# Reshaping a minibinder against a lipocalin family protein

The starting design is a 72-residue helical minibinder that lays its first two helices, and the loop between them, against strands and loops of the target, an apolipoprotein D and lipocalin family protein from Rhodobacterales. Every structure and binding outcome here is a computational prediction, not a measurement.

Target: MVGCQKPAETVAPMALRNQSAPVAAQVDATEARISGDWRVVAGVGIPVGSKVSIGQGVMAVNGSALPLAQVGPGQFNAAGTALWVHWLDADARTVAMGDPDGHWYFVMDRTGKPGERMTAARTILDWYGYDTTRL

Starting design: MSLSEKLKEEIAEEISKLYAEFKEEVKRGNRFAKKVLEYGVMNAFVAKGGKYSDEDIKEVLRRAYEKAKRNQ

Predicted starting complex, target first:
Amino acid sequence: MVGCQKPAETVAPMALRNQSAPVAAQVDATEARISGDWRVVAGVGIPVGSKVSIGQGVMAVNGSALPLAQVGPGQFNAAGTALWVHWLDADARTVAMGDPDGHWYFVMDRTGKPGERMTAARTILDWYGYDTTRL
Amino acid sequence: MSLSEKLKEEIAEEISKLYAEFKEEVKRGNRFAKKVLEYGVMNAFVAKGGKYSDEDIKEVLRRAYEKAKRNQ
Repeated sequence: MVGCQKPAETVAPMALRNQSAPVAAQVDATEARISGDWRVVAGVGIPVGSKVSIGQGVMAVNGSALPLAQVGPGQFNAAGTALWVHWLDADARTVAMGDPDGHWYFVMDRTGKPGERMTAARTILDWYGYDTTRL
Repeated sequence: MSLSEKLKEEIAEEISKLYAEFKEEVKRGNRFAKKVLEYGVMNAFVAKGGKYSDEDIKEVLRRAYEKAKRNQ
């Protein structure tokens, strides 16, 4: 197996977010507001249908409990990876999250059936420069 | 402490499911998916309790990887 070399295929990054686009996190998205159970309904970097739960400094993805820390308003770190809340709907029913470096982004809904909230989430991720054709 | 064969198989089965779920994203170099796998592997061992030798862990991981390859 390839040991000491860095093969070219490991540096073929996905063009997942326009780096020239402004990007922000939703500042009122605290851990408390996003706590509870979610289902991934669209995503790059996480399988659709994944079960996610958030609470008490943990983000569990299909049972894999990652440490989750809020590092700024609407900005989280999940096991060393950046994860920003880009949109949380008014009822905290649907959430759009992403890595500003563009490696993963996804939409979660507490019921798994977001309805028109999916359109809102997709629009906001598109506005922040993510490639929403992959959602 | 040494794991029984039954526990080794149970943990390997749980881990193989995680590999199957995140295999494509890990192949793409997705660091988030890699972390999900890393913590999921640790959680699978912790869920069964006890302490595990390095040799037990390596054997379980070897089984899980082969299960995931064969079932894809």

The binder's first helix meets the target's Gly45–Pro47 loop and Asn62, while its second runs from the target's Trp104 across to Ser64–Pro67. Each variant is compared with the parent sequence, the best design so far.

## 1. Binder positions 22, 25 and 32

True or false: mutating phenylalanine 22 to glutamate, glutamate 25 to tryptophan and phenylalanine 32 to aspartate would boost affinity.

False; predicted affinity falls sharply, and no reliable pose emerges. In the parent, Phe22 rests on the target's Ile46 and Pro47, Glu25 on Gly45, and Phe32 on Ile46, Leu66 and Trp104. Putting charges against these greasy surfaces is probably costly, though no single mutation can be blamed.

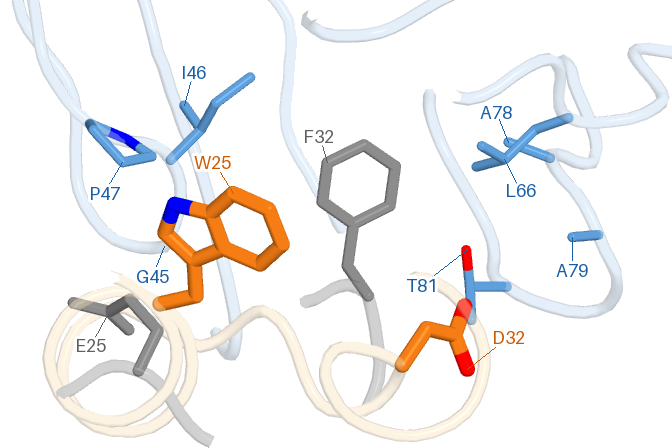
Phenylalanine 32 to aspartate and glutamate 25 to tryptophan, overlaid on the parent pose near target Gly45–Pro47 and Leu66, with old side chains gray, new ones orange and target residues blue. Throughout, dashed lines are the polar contacts of just the one model drawn; a bond that most other predictions lack is treated as absent in the text.

## 2. Binder position 25

Does the glutamate 25 to phenylalanine variant bind more tightly or more loosely than the parent?

Neither; it is predicted to bind about as well. The ring extends this first-helix contact from the target's Gly45 to Ile46 and Pro47, and the binder's Phe32 picks up target Met59 and Phe106. The contacts do not explain why this brings no gain.

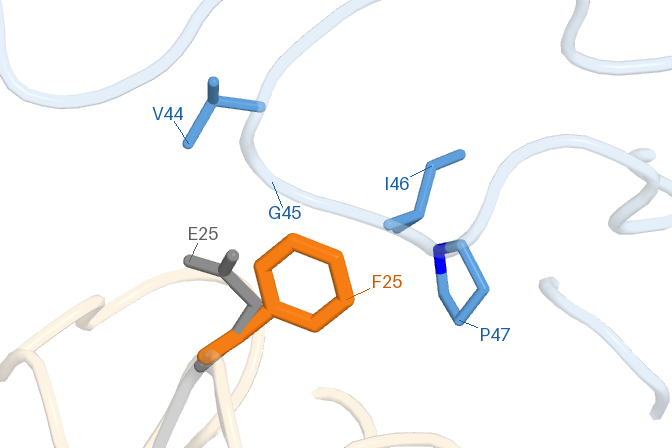
Glutamate 25 to phenylalanine beside target Val44–Pro47.

## 3. Binder position 36

Would the valine 36 to aspartate variant bind less well than the parent?

Yes, far less well by prediction, with no convincing placement. Val36, in the second helix, nestles against the target's Val61 and Leu66 while its backbone hydrogen-bonds to Ser64. A carboxylate there would presumably shed water without finding a compensating charge.

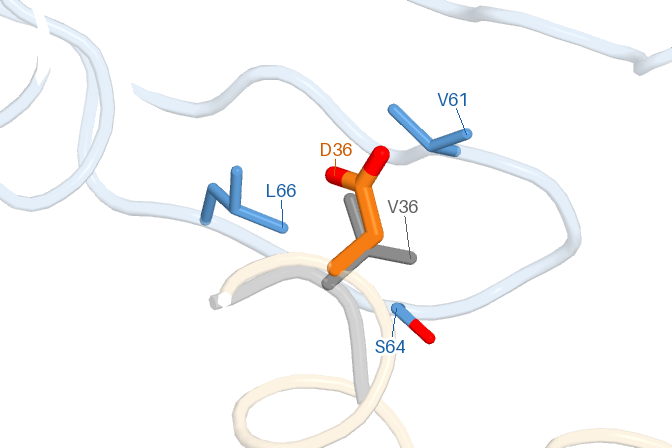
Valine 36 to aspartate, overlaid on the parent pose by target Val61, Ser64 and Leu66.

## 4. Binder positions 22, 28 and 43

Does mutating phenylalanine 22 to leucine, arginine 28 to lysine and asparagine 43 to phenylalanine undermine what the parent does well?

Yes, modelled binding weakens and the pose becomes uncertain. Leucine offers less surface to the target's Ile46 and Pro47, lysine keeps a positive charge where Arg28 neighbours target Arg134, and phenylalanine cannot replace Asn43's hydrogen bond to the target's Ala65 backbone. Their separate effects are unknown.

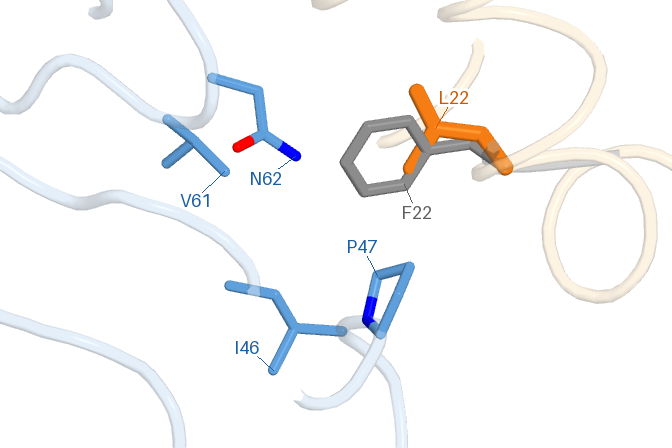
Phenylalanine 22 to leucine, overlaid on the parent pose near target Ile46, Pro47, Val61 and Asn62.

## 5. Binder position 25

Is glutamate 25 to arginine likely to harm binding?

Yes, it is predicted to be harmful, and the binder no longer docks confidently. Glu25 lies against the target's Gly45. Since neutral phenylalanine is tolerated here, the trouble may be the added positive charge rather than the lost negative one.

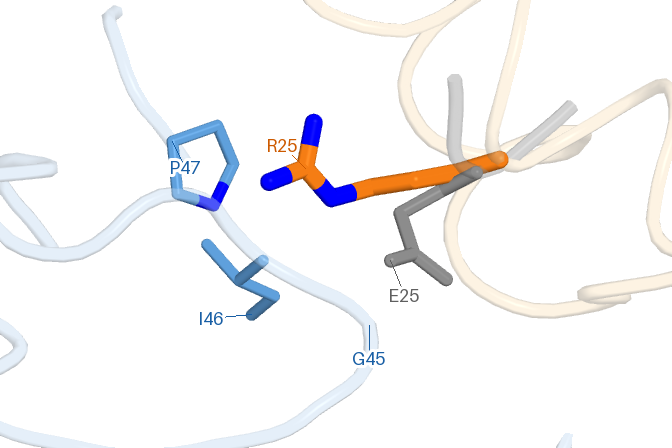
Glutamate 25 to arginine beside target Gly45–Pro47.

## 6. Binder position 39

True or false: tyrosine 39 to leucine would boost affinity.

False; computed affinity drops steeply, leaving no trustworthy pose. From the second helix, Tyr39 covers the target's Leu66, Pro67 and Ala79. Aromatic rings stack well on proline, and leucine probably lacks the reach and flat face to substitute.

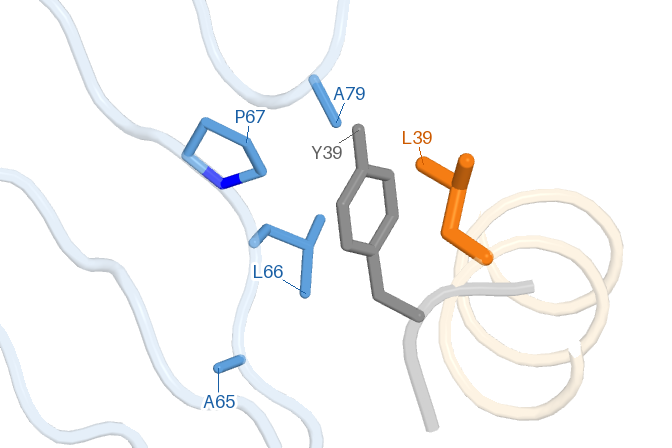
Tyrosine 39 to leucine near target Ala65–Pro67 and Ala79.

## 7. Binder position 33

Does the alanine 33 to glycine variant bind more tightly or more loosely than the parent?

More loosely, the prediction says, and its position is unclear. Ala33 only grazes the target's Gly45, so contacts explain little. Alanine favors helices, and its methyl may help keep the binder's second helix in shape.

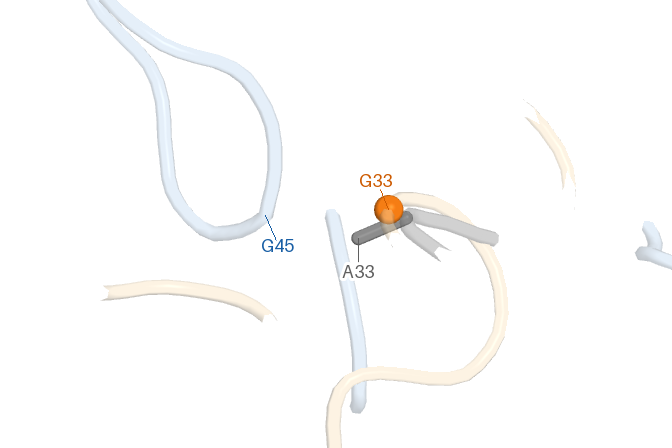
Alanine 33 to glycine beside target Gly45.

## 8. Binder position 32

Would the phenylalanine 32 to glutamine variant bind less well than the parent?

Yes, it is expected to bind much less well, without a settled pose. Phe32 sits among the target's Ile46, Leu66 and Trp104, a nonpolar hollow that likely offers a polar amide little.

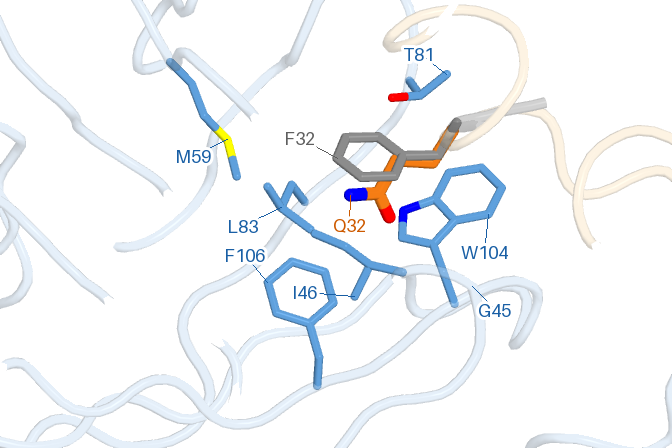
Phenylalanine 32 to glutamine, overlaid on the parent pose among target Ile46, Met59, Leu83, Trp104 and Phe106.

## 9. Binder positions 22, 30 and 33

Does mutating phenylalanine 22 to leucine, asparagine 30 to leucine and alanine 33 to valine undermine the parent's binding?

Yes, predicted binding declines, with no dependable pose. The variant removes the ring that lies on the target's Ile46 and Pro47, and the loop asparagine that touches target Trp104 and hydrogen-bonds to the Gly45 backbone. Valine also suits a helix less than alanine does. Any of these could contribute.

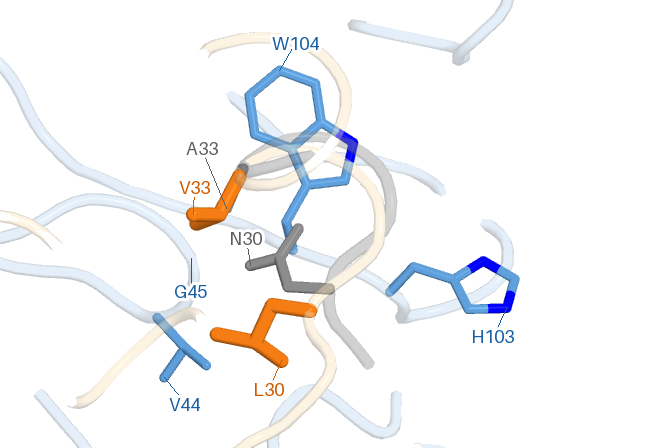
Asparagine 30 to leucine and alanine 33 to valine near target Val44, Gly45, His103 and Trp104.

## 10. Binder position 32

Is phenylalanine 32 to tryptophan likely to harm binding?

Yes, the predicted effect is harmful and the pose doubtful, though the loss is smaller than with glutamine. Tryptophan keeps the aromatic character but may be too bulky for the space between the target's Ile46, Leu66 and Trp104.

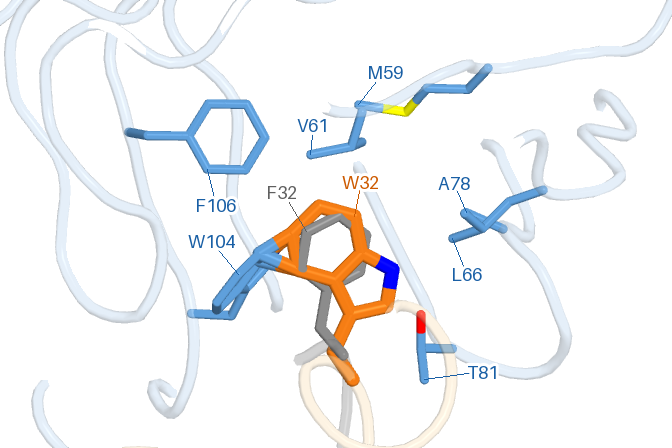
Phenylalanine 32 to tryptophan among target Met59, Val61, Leu66, Trp104 and Phe106.

## 11. Binder position 43

True or false: asparagine 43 to glutamine would boost affinity.

True, predicted affinity rises. This second-helix amide keeps its hydrogen bond to the target's Ala65 backbone and now also rests against that residue, while the binder's Phe32 trades target Ile46 for Met59. The extra methylene may let the amide reach the strand more comfortably. This variant becomes the parent sequence.

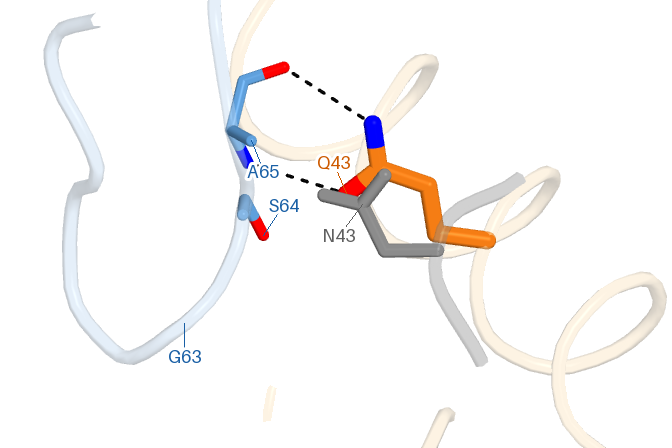
Asparagine 43 to glutamine beside target Gly63–Ala65.

## 12. Binder position 33

Does the alanine 33 to serine variant bind more tightly or more loosely than the parent?

Far more loosely in the model, which cannot place it with confidence. Ala33's faint contact with the target's Gly45 hardly accounts for that. As with glycine, weaker support for the binder's own helix is a possible cause.

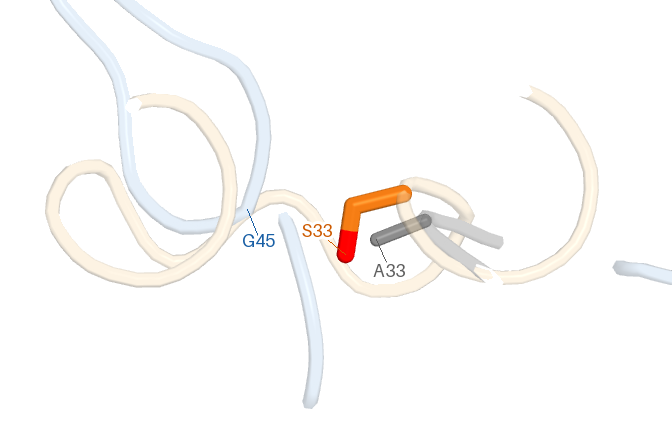
Alanine 33 to serine, overlaid on the parent pose beside target Gly45.

## 13. Binder position 28

Would the arginine 28 to asparagine variant bind less well than the parent?

No, it is predicted to bind far better. In the parent, this first-helix arginine hydrogen-bonds to the target's Met14 and His103 backbones, whereas asparagine makes no lasting target contact. The binder's Asn30 now bonds to that His103 backbone, its Glu25 reaches target Pro47, and its Phe32 returns from Met59 to Ile46, although Gln43 stops packing against Ala65.

Removing a long, charged side chain, which lies near target Arg134 in the starting design, may let the binder seat better. This variant is the new parent sequence.

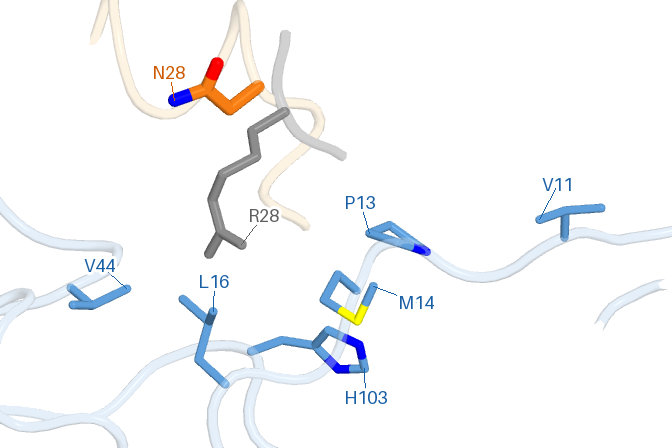
Arginine 28 to asparagine near target Pro13, Met14, Val44 and His103.

## 14. Binder positions 11, 25 and 57

Does mutating isoleucine 11 to valine, glutamate 25 to phenylalanine and isoleucine 57 to valine undermine the parent's binding?

No, the prediction is that it builds on it. Where Glu25 touches the target's Gly45 and Pro47, Phe25 covers Val44 through Pro47. The binder's Phe32 gains target Met59 and Leu83 and leaves Thr81. Positions 11 and 57, in the first and third helices, make no steady target contact before or after.

Broader nonpolar coverage is a plausible cause, but Phe25 alone is neutral in the starting design, so credit stays with the group. All three mutations enter the parent sequence.

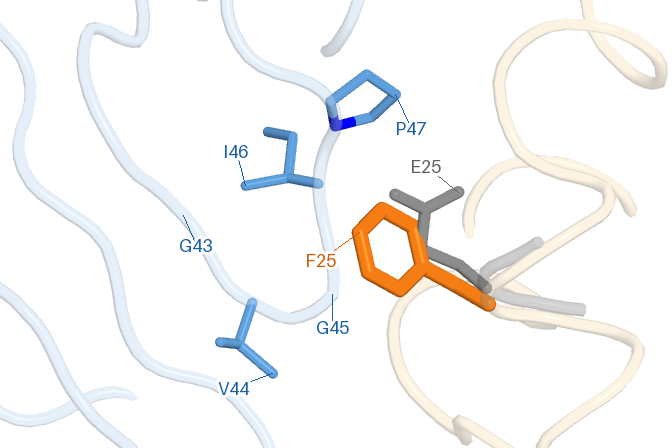
Glutamate 25 to phenylalanine beside target Gly43–Pro47.

## 15. Binder position 35

Is lysine 35 to phenylalanine likely to harm binding?

Yes, it is predicted to be very harmful. The ring keeps this second-helix contact with the target's Ala79 and adds Thr81, and the binder's Leu18 meets target Asn62. These added contacts do not explain the loss; perhaps the site suits a flexible chain with a water-loving tip.

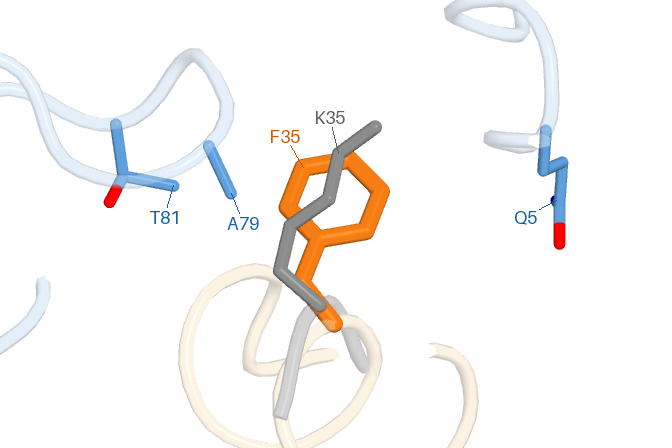
Lysine 35 to phenylalanine near target Gln5, Ala79 and Thr81.

## 16. Binder positions 25, 31 and 32

True or false: mutating phenylalanine 25 to arginine, arginine 31 to leucine and phenylalanine 32 to glycine would boost affinity.

False; modelled affinity plunges and no credible pose remains. The variant loses the ring covering the target's Val44–Pro47, the arginine lying on Thr81 and Trp104, and the ring filling the nonpolar hollow. Earlier single mutations make positions 25 and 32 suspects, but their shares cannot be separated.

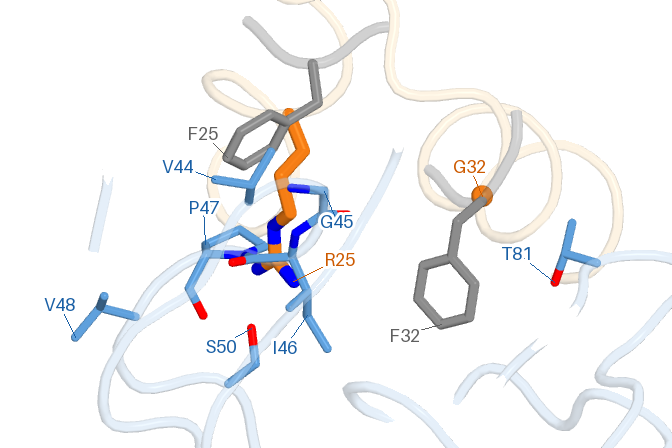
Phenylalanine 32 to glycine and phenylalanine 25 to arginine, overlaid on the parent pose near target Val44–Val48 and Thr81.

## What this target wants

The best design is variant 14, which has a confidently modelled interface and is predicted to bind far better than the start. It carries isoleucine 11 to valine, glutamate 25 to phenylalanine, arginine 28 to asparagine, asparagine 43 to glutamine and isoleucine 57 to valine.

Final design: MSLSEKLKEEVAEEISKLYAEFKEFVKNGNRFAKKVLEYGVMQAFVAKGGKYSDEDVKEVLRRAYEKAKRNQ

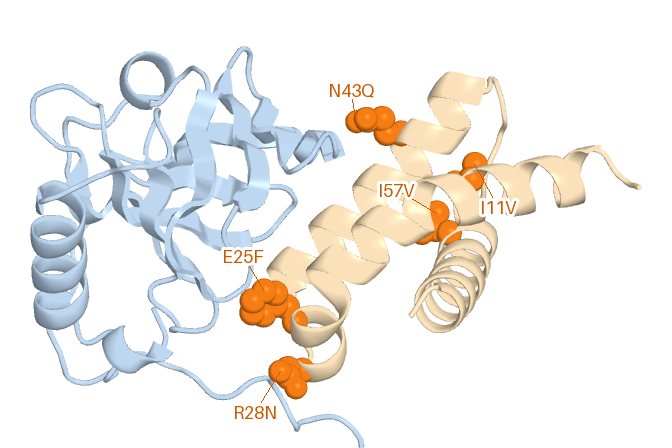
The final complex, with the target pale blue, the binder pale orange and side chains that differ from the start as orange spheres.

The predictions favor a nonpolar centre on the binder: Phe32 in the hollow formed by the target's Ile46, Met59, Leu66, Leu83, Trp104 and Phe106, Val36 against Val61 and Leu66, and aromatic Tyr39 over Pro67 and Ala79. The best design also lays Phe22 and Phe25 on the target's loop around Ile46, though the evidence for each is less direct.

Around this centre, the predictions favor binder glutamine at 43 to bond with the target's Gly63 and Ala65 backbones, short neutral asparagine at 28, alanine at 33 and lysine at 35. The binder's Glu21 and Asn30 supply further hydrogen bonds, to target Asn62 and the His103 backbone.

They disfavor polar side chains at binder positions 32 and 36, tryptophan at 32, leucine at 39, arginine at 25 or 28, glycine or serine at 33, and phenylalanine at 35, even though that ring touches more of the target.